# Reading a minibinder's interface with a bacterial monooxygenase

A phenylalanine on one of the target's strands offered a binder two things at once: a backbone to hydrogen-bond with and an aromatic ring to lean on. The target was the antibiotic biosynthesis monooxygenase of Phaeobacter italicus, possibly a single domain of it, and the binder was a helical protein of 93 residues.

Target sequence: MWCKTNSEPQRESTVQEAIIVTIKPIRETREALISMLKGMIRKTQDFPGCLTARFLDSQDRKELVIFQVWDSSEALEAYLTWRAERGDFMQINDYIEEEQVFRTYSVLV

Starting binder: QSLPDKILEAIKENADKPNSVFKKMMPIVQEILKKSKNPLKDLDKAFDSIEKKLRKAEKEKNIDSTSNIIRLFIIQRAMLRAEIKELEKKRKQ

Predicted starting complex, target first:
Amino acid sequence: MWCKTNSEPQRESTVQEAIIVTIKPIRETREALISMLKGMIRKTQDFPGCLTARFLDSQDRKELVIFQVWDSSEALEAYLTWRAERGDFMQINDYIEEEQVFRTYSVLV
Amino acid sequence: QSLPDKILEAIKENADKPNSVFKKMMPIVQEILKKSKNPLKDLDKAFDSIEKKLRKAEKEKNIDSTSNIIRLFIIQRAMLRAEIKELEKKRKQ
């Protein structure tokens, strides 16, 4: 039987979370995609719980990377819901050679 | 195979590619629209069931990519809800 009569507040680790999005732009419309994503990322930078949001280009110009760090998993989840409800994940499909790849990470340092 | 299990399987198969999951879900969405009297309610019920399983696994740290799967699940739920709302609008017009 589990008993909870006199417990200290349990200190939960608030682990920051990172998300990395990798994008393969179509060459002919690459600049239009970059312009669109810059506008989106400016809003990401102001979203509650966003600690950083950077937009990166590869040296061969064939890959774009969005790198974000969030104060908590809850903040990242709220942001992703907001983007999905807007249709933003589908919006870029005409500008990319293959589907963007999302990966999330716990931040260790 | 239950609706929650079909959805979870699709998410796990393509856990880093939300548009690929969405595409795989479209036949399931069409079936719900054909057979269900309240497609949004049935979808939400299935997603609630999946979320309980995923949050439990995350809390217990029992699956390797739980964080990525949960994030893609949230994206997928929002995308599918939006799509069903649009398809229901078109059917009623």
């Amino acid at each position: 039987m589990w008993c909870k009569t006199n417990s200290e507040p349990q200190r939960e680790s608030t682990v920051q979370e990172a998300i990395i999005v990798t994008i393969k732009p179509i060459r002919e419309t690459r600049e239009a995609l970059i312009s669109m994503l810059k506008g989106m990322i400016r809003k990401t930078q102001d979203f509650p719980g966003c600690l950083t949001a950077r937009f990166l280009d590869s040296q061969d110009r064939k890959e774009l990377v969005i790198f974000q760090v969030w104060d908590s998993s809850e903040a990242l989840e709220a942001y992703l819901t907001w983007r999905a409800e807007r249709g933003d994940f589908m919006q870029i499909n005409d500008y990319i050679e293959e589907e963007q790849v999302f990966r999330t990470y716990s931040v260790l340092v | 195979q239950s609706l929650p299990d079909k959805i979870l399987e699709a998410i796990k198969e393509n856990a880093d590619k939300p548009n690929s999951v969405f595409k795989k879900m479209m036949p399931i969405v069409q079936e719900i629209l054909k057979k269900s009297k309240n497609p949004l309610k049935d979808l939400d019920k299935a997603f609630d069931s999946i979320e309980k399983k995923l949050r439990k696994a995350e809390k217990e740290k029992n699956i390797d990519s739980t964080s990525n799967i949960i994030r893609l699940f949230i994206i997928q739920r929002a995308m599918l809800r939006a799509e069903i709302k649009e398809l229901e609008k078109k059917r009623k017009q």

All structures and outcomes here were computed, and none came from a binding measurement.

That phenylalanine, target F102, met the binder's loop at positions 16 and 17 and the start of helix 2. Binder helix 4 lay across the target's helical surface, from acidic E77 to nonpolar L80, A84, F89 and M90. Each step made substitutions in the best design so far, and a numbered "position" always belongs to the binder.

## The helical face and its nonpolar patch

Step 1 changed I to F at position 74, and predicted binding was essentially unchanged. On helix 4, the isoleucine had rested against target E77 and T81, whereas the phenylalanine met only E77. The larger ring apparently added nothing useful, and I74 stayed.

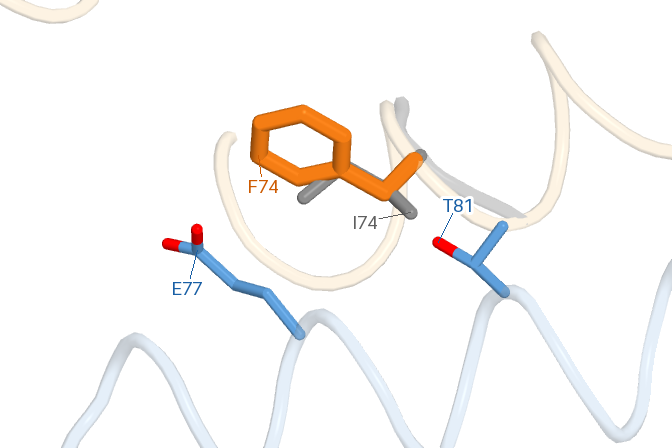
I to F at position 74, with the old side chain gray, the new one orange, and target E77 and T81 blue. Throughout, dashed lines are the polar contacts of just the one model drawn; only those that persist from model to model count as bonds in the text.

Step 2 combined S to P at position 20, F to L at position 22 and M to D at position 79, for a large predicted loss. Binder S20 had hydrogen-bonded to target E99, while F22 and M79 lay against target M90. The variant could not be placed reliably and was discarded. Proline lacks a backbone NH and aspartate is costly to bury, so either might have been responsible.

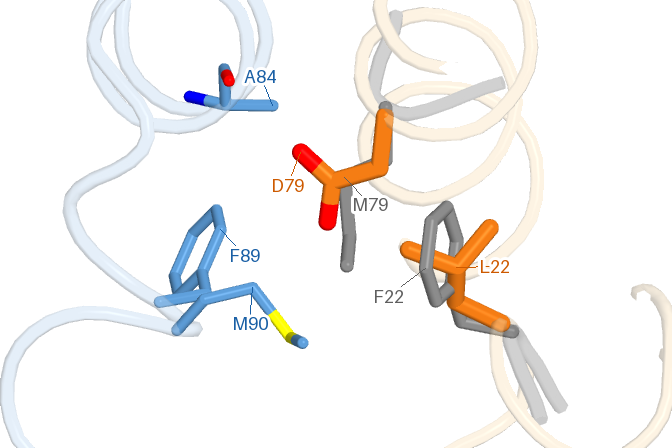
M to D at position 79 and F to L at position 22, overlaid on the earlier pose near target A84, F89 and M90.

In step 3, F to Y at position 22 left the modelled interaction about as strong as before. Either ring reached from helix 2 to target M90, suggesting that the added hydroxyl was tolerated but had no job to do. F22 was retained.

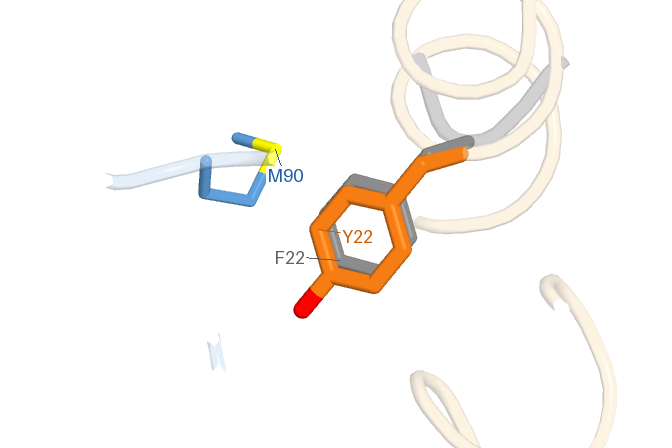
F to Y at position 22, beside target M90.

Step 4 made K to P at position 17, L to E at position 72 and A to G at position 78, and predicted binding was reduced. P17 lost the lysine's contacts with target E99 and V101, G78 only grazed target A84, and position 72 remained marginal. The binder shifted, breaking the backbone hydrogen bond from its D16 to target F102. Proline may have distorted the loop, or glycine loosened helix 4. The set was dropped.

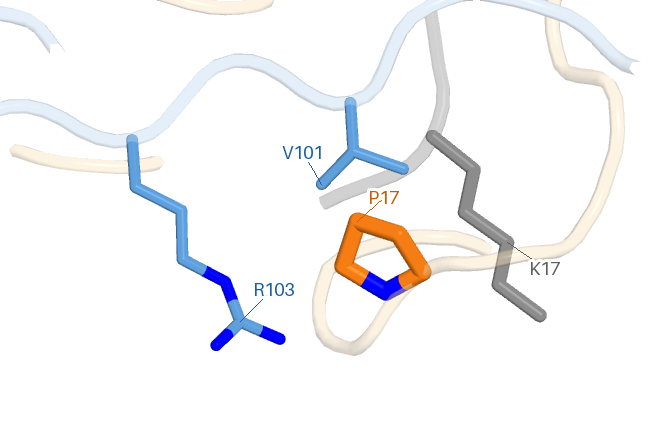
K to P at position 17 near target V101 and R103, with the old binder overlaid on the new pose.

Step 5 paired F to Y at position 22 with I to D at position 75; the modelled interaction became much weaker. No dependable bound arrangement emerged, and the starting design stood. Since Y22 alone had been harmless, the likely cause was D75, which put a charge where isoleucine had nestled against target L80 and F89.

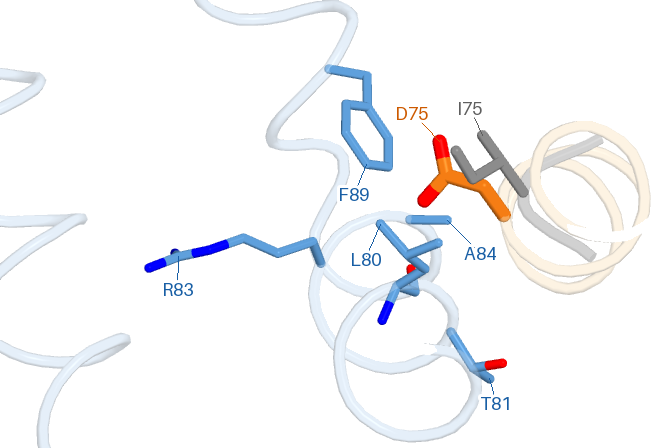
I to D at position 75, overlaid on the earlier pose among target L80, T81, R83, A84 and F89.

## The strand edge and helix 4

Step 6 introduced D to Y at position 16 and R to K at position 71, for a large predicted gain. Y16 kept the backbone hydrogen bond to target F102 and lay against target R103, replacing a salt bridge. K71 preserved the arginine's salt bridges to target E17 and E77 and its contacts with L80 and T104, while adding a hydrogen bond to target S73 and contact with L76. The slimmer lysine may have fitted better, though neither substitution was tested alone. Both were carried forward.

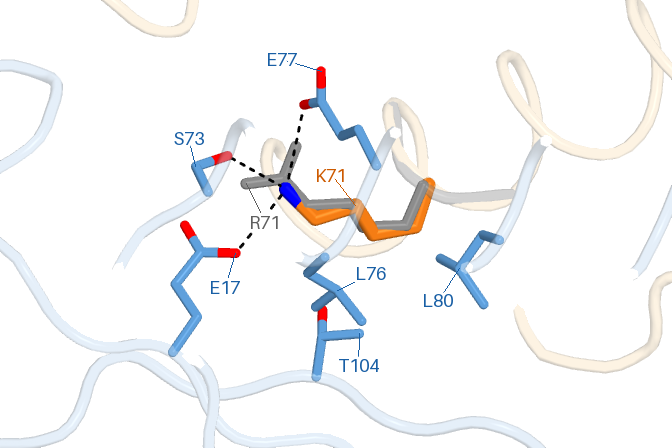
R to K at position 71, among target E17, S73, L76, E77, L80 and T104.

Step 7 tried K to H at position 17, S to T at position 20 and I to L at position 74, and predicted binding held level. T20 reproduced serine's hydrogen bonds to target E99, as another small hydroxyl residue might. H17 kept contact with target E99 but lost V101, and L74 kept target E77 but lost T81. None was adopted.

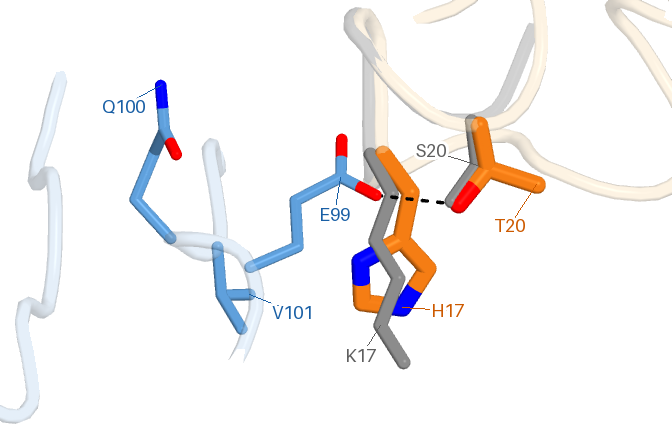
K to H at position 17 and S to T at position 20, beside target E99, Q100 and V101.

With F to A at position 22, R to K at position 55 and I to A at position 74, step 8 sharply reduced predicted binding. The variant had no trustworthy placement and was set aside. The alanines removed bulk that had covered target M90, E77 and T81, and lysine may not have reproduced the salt bridge from R55, on helix 3, to target E77. These effects could not be separated.

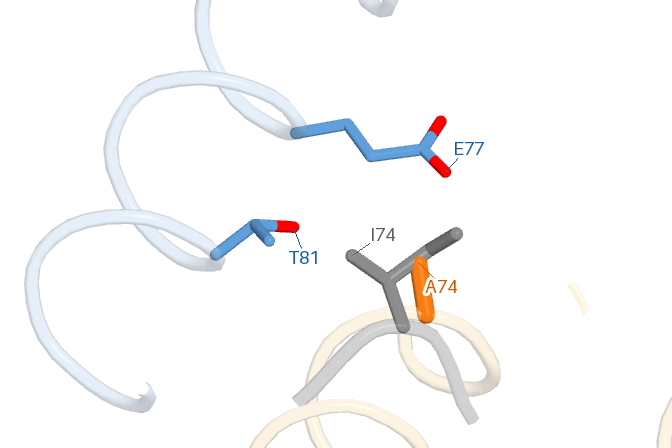
I to A at position 74, beside target E77 and T81.

Step 9 made K to A at position 71, I to Y at position 75 and M to F at position 79, with no clear predicted gain or loss. A71 gave up the lysine's salt bridges and hydrogen bond. Meanwhile Y75 reached target R83, A84 and M90 in place of L80, F89 and F102, and F79 added target G87. The aromatic contacts may have offset the missing lysine. The best design so far stayed as it was.

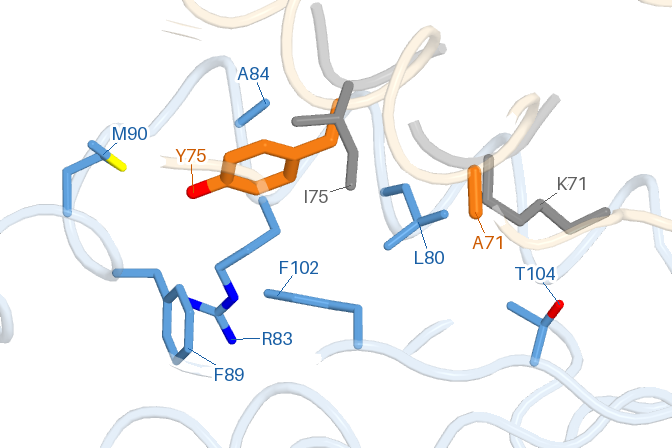
K to A at position 71 and I to Y at position 75, with target L80, R83, A84, F89, M90, F102 and T104.

In step 10, P to N at position 18, R to Y at position 55 and M to A at position 79 made the modelled interaction far weaker. N18 left target F102, Y55 lost the salt bridge to target E77, and A79 no longer reached target M90. The binder moved, and its Y16 came off the strand. Weakening several supports at once probably explained the shift, and nothing was kept.

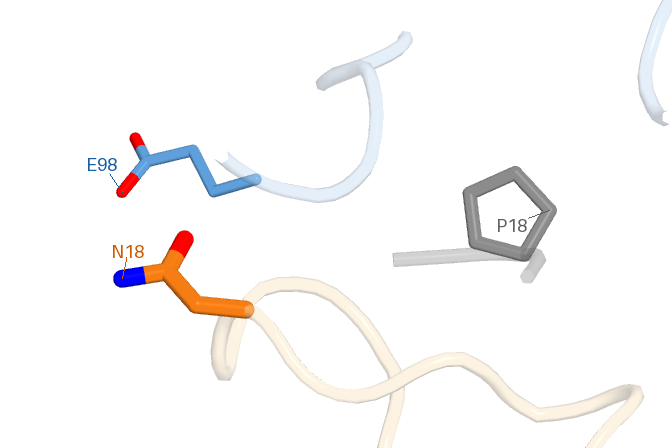
P to N at position 18 near target E98, with the old binder overlaid on the new pose.

Step 11 brought P to A at position 4, D to Q at position 64 and I to V at position 74, and predicted binding improved. Position 4, on helix 1, had no lasting target contact before or after. Q64 merely brushed target S106, and V74 kept target E77 while losing T81. These contacts did not explain the gain, but all three substitutions were carried forward.

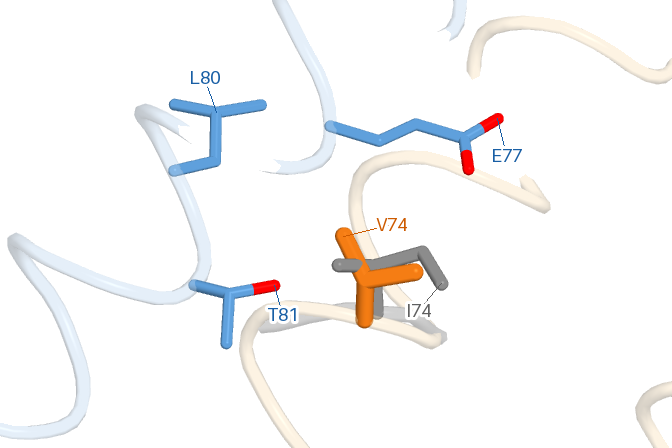
I to V at position 74, beside target E77, L80 and T81.

## The start of helix 2 and the acidic pocket

Step 12 changed N to K at position 19 and K to D at position 71, producing a large predicted loss. Binder N19 had hydrogen-bonded to target F89, N93 and E99, but the variant's placement was too uncertain to show new contacts. D71 would have faced target E17 and E77, making charge repulsion a plausible cause, although K19 may have contributed. The pair was rejected.

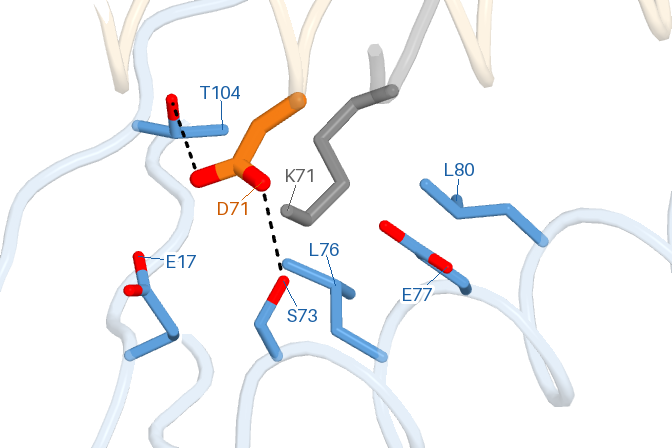
K to D at position 71, among target E17, S73, L76, E77, L80 and T104.

Step 13 combined K to H at position 17, P to H at position 18 and N to F at position 19, and the modelled interaction weakened. H17 lost target V101, while H18 added target F89 and a backbone hydrogen bond to E99. F19 lost the asparagine's hydrogen bonds to target F89 and N93. Farther away, binder I75 left target F102. No single cause stood out, and the set was dropped.

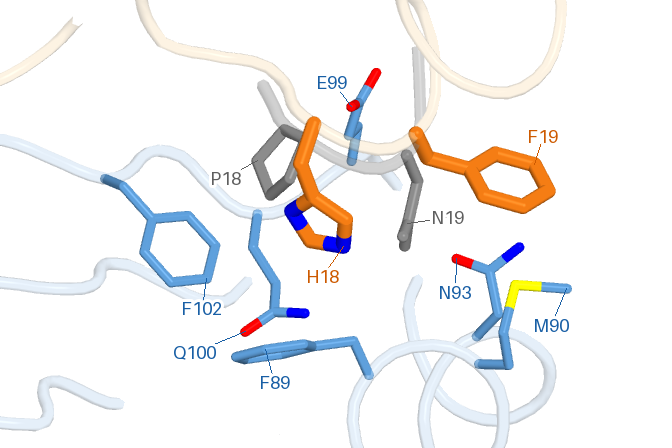
N to F at position 19 and P to H at position 18, with target F89, M90, N93, E99, Q100 and F102.

Step 14 made Y to V at position 16, N to S at position 68 and K to V at position 71, reducing predicted binding. V16 still held the backbone of target F102. On helix 4, however, the shorter S68 lost the hydrogen bonds to target T104, and V71 kept only its contacts with target L80 and T104. New hydrogen bonds from binder S65 and T66 apparently did not compensate, and the variant was discarded.

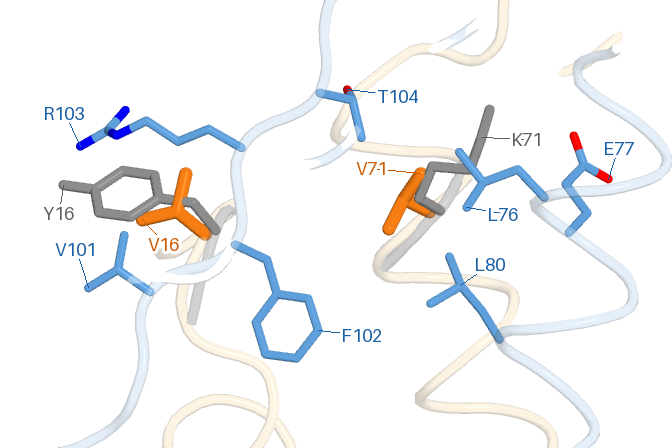
K to V at position 71 and Y to V at position 16, with target L76, E77, L80 and V101 through T104.

In step 15, K to R at position 17 and K to G at position 71 greatly weakened the modelled interaction. R17 retained contact with target E99 and V101, whereas G71 kept only a faint touch on target T104. Glycine was therefore the likelier cause, since it emptied the pocket and tends to destabilize helices. Both lysines stayed.

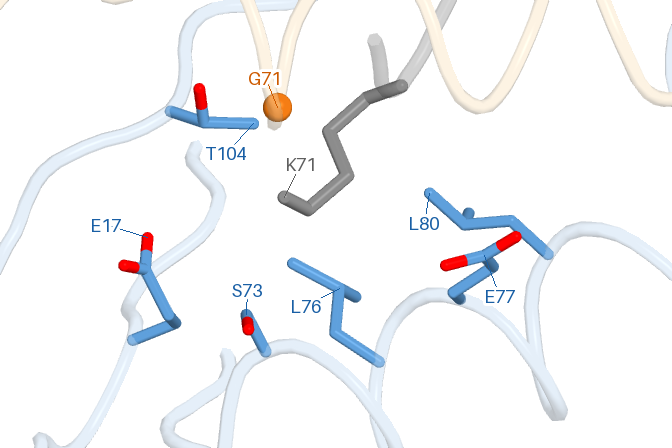
K to G at position 71, among target E17, S73, L76, E77, L80 and T104.

Step 16 paired P to T at position 18 with S to Q at position 20, for a predicted loss. T18 still met target F102 and added a backbone hydrogen bond to E99, but Q20 lost serine's side-chain hydrogen bond to that glutamate. Glutamine may have been too long, or proline's rigidity may have helped shape the start of helix 2. Neither substitution was kept.

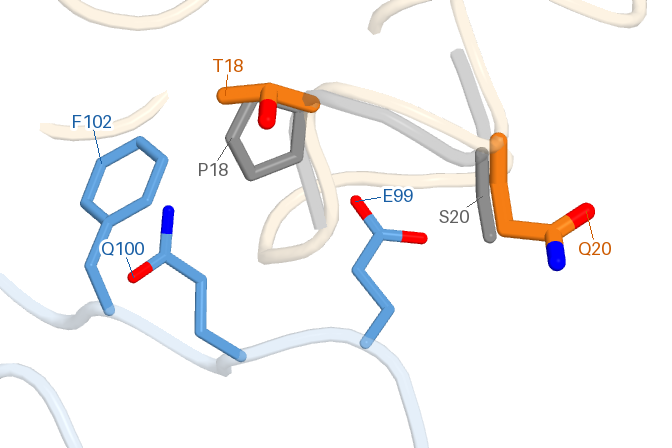
P to T at position 18 and S to Q at position 20, beside target E99, Q100 and F102.

Step 17 changed only N to M at position 19, and the modelled interaction grew stronger. Methionine gave up the asparagine's hydrogen bonds and settled against target F89, M90 and E99. A flexible nonpolar chain probably suited this largely oily spot better than an amide. Around target E77, binder I70 gained contact, E58 brought a like charge close, and K71 lost its salt bridge, so that bridge appeared dispensable. M19 joined the best design so far.

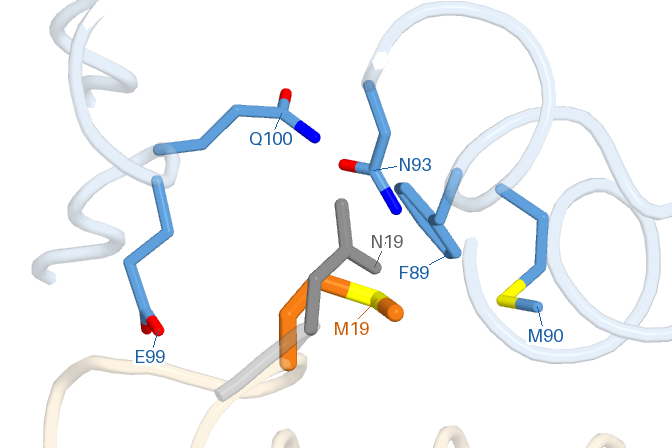
N to M at position 19, among target F89, M90, N93, E99 and Q100.

## The loop beside target E99

Step 18 tried K to Y at position 17, K to D at position 35 and N to G at position 62, leaving predicted binding about the same. Y17 touched target V101 as well as E99, while positions 35, on helix 2, and 62, in a loop, made no stable target contact in either form. Elsewhere, binder M79 traded target M90 for F89. The set was not adopted.

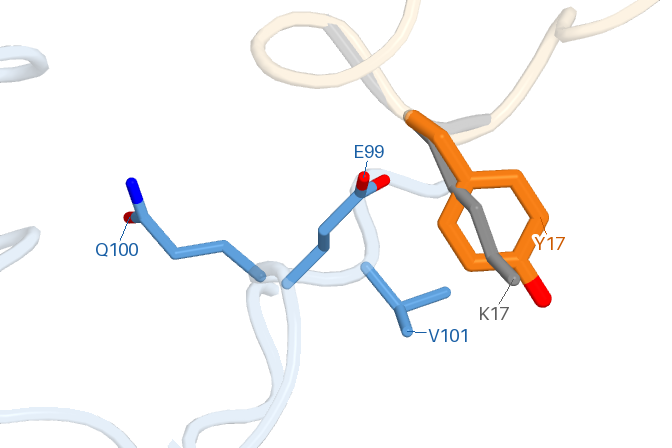
K to Y at position 17, beside target E99, Q100 and V101.

Step 19 combined K to Y at position 17 with S to T at position 20, and predicted binding was effectively unchanged. Y17 again added target V101, and T20 preserved the hydrogen bonds to target E99. The extra loop contact seemed to count for little, so K17 and S20 remained.

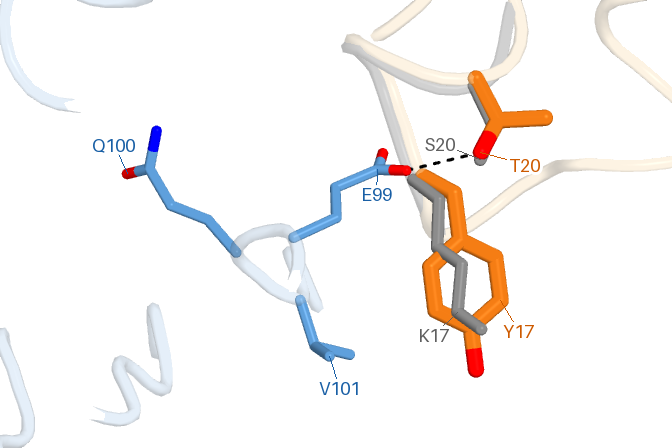
K to Y at position 17 and S to T at position 20, beside target E99, Q100 and V101.

## The whole interface

The best design overall came from step 17, with predicted binding far stronger than at the start and a confidently modelled interface. Its new residues were A4, Y16, M19, Q64, K71 and V74.

Final binder: QSLADKILEAIKENAYKPMSVFKKMMPIVQEILKKSKNPLKDLDKAFDSIEKKLRKAEKEKNIQSTSNIIKLFVIQRAMLRAEIKELEKKRKQ

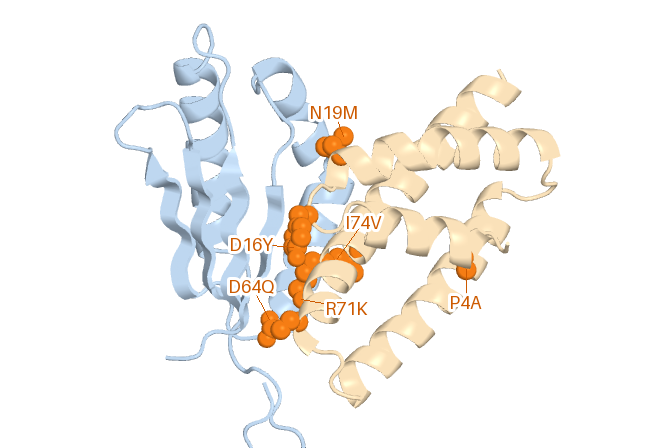
The final complex, with the target pale blue, the binder pale orange and side chains that differ from the start as orange spheres.

Along the target's strand, the predictions favored a backbone hydrogen bond from position 16 to target F102, with tyrosine there lying against target R103. They also favored a small hydroxyl residue at position 20 for target E99, and asparagine at position 68 for target T104. Every replacement of binder P18 accompanied a predicted loss, though none was made alone. In the pocket beside target E17 and E77, the preferred design had lysine at position 71, whose removal was tolerated only alongside aromatic residues at positions 75 and 79.

Over target L80, A84, F89 and M90, the predictions favored methionine at position 19, the only gain traced to a single substitution, together with an aromatic ring at position 22 and substantial nonpolar side chains at 75 and 79. Positions 17 and 74 were more permissive. The choices to avoid, inferred from combined substitutions, were aspartate at position 71, 75 or 79, glycine on the contact face of helix 4, proline at 17 or 20, and trimming several nonpolar contacts at once.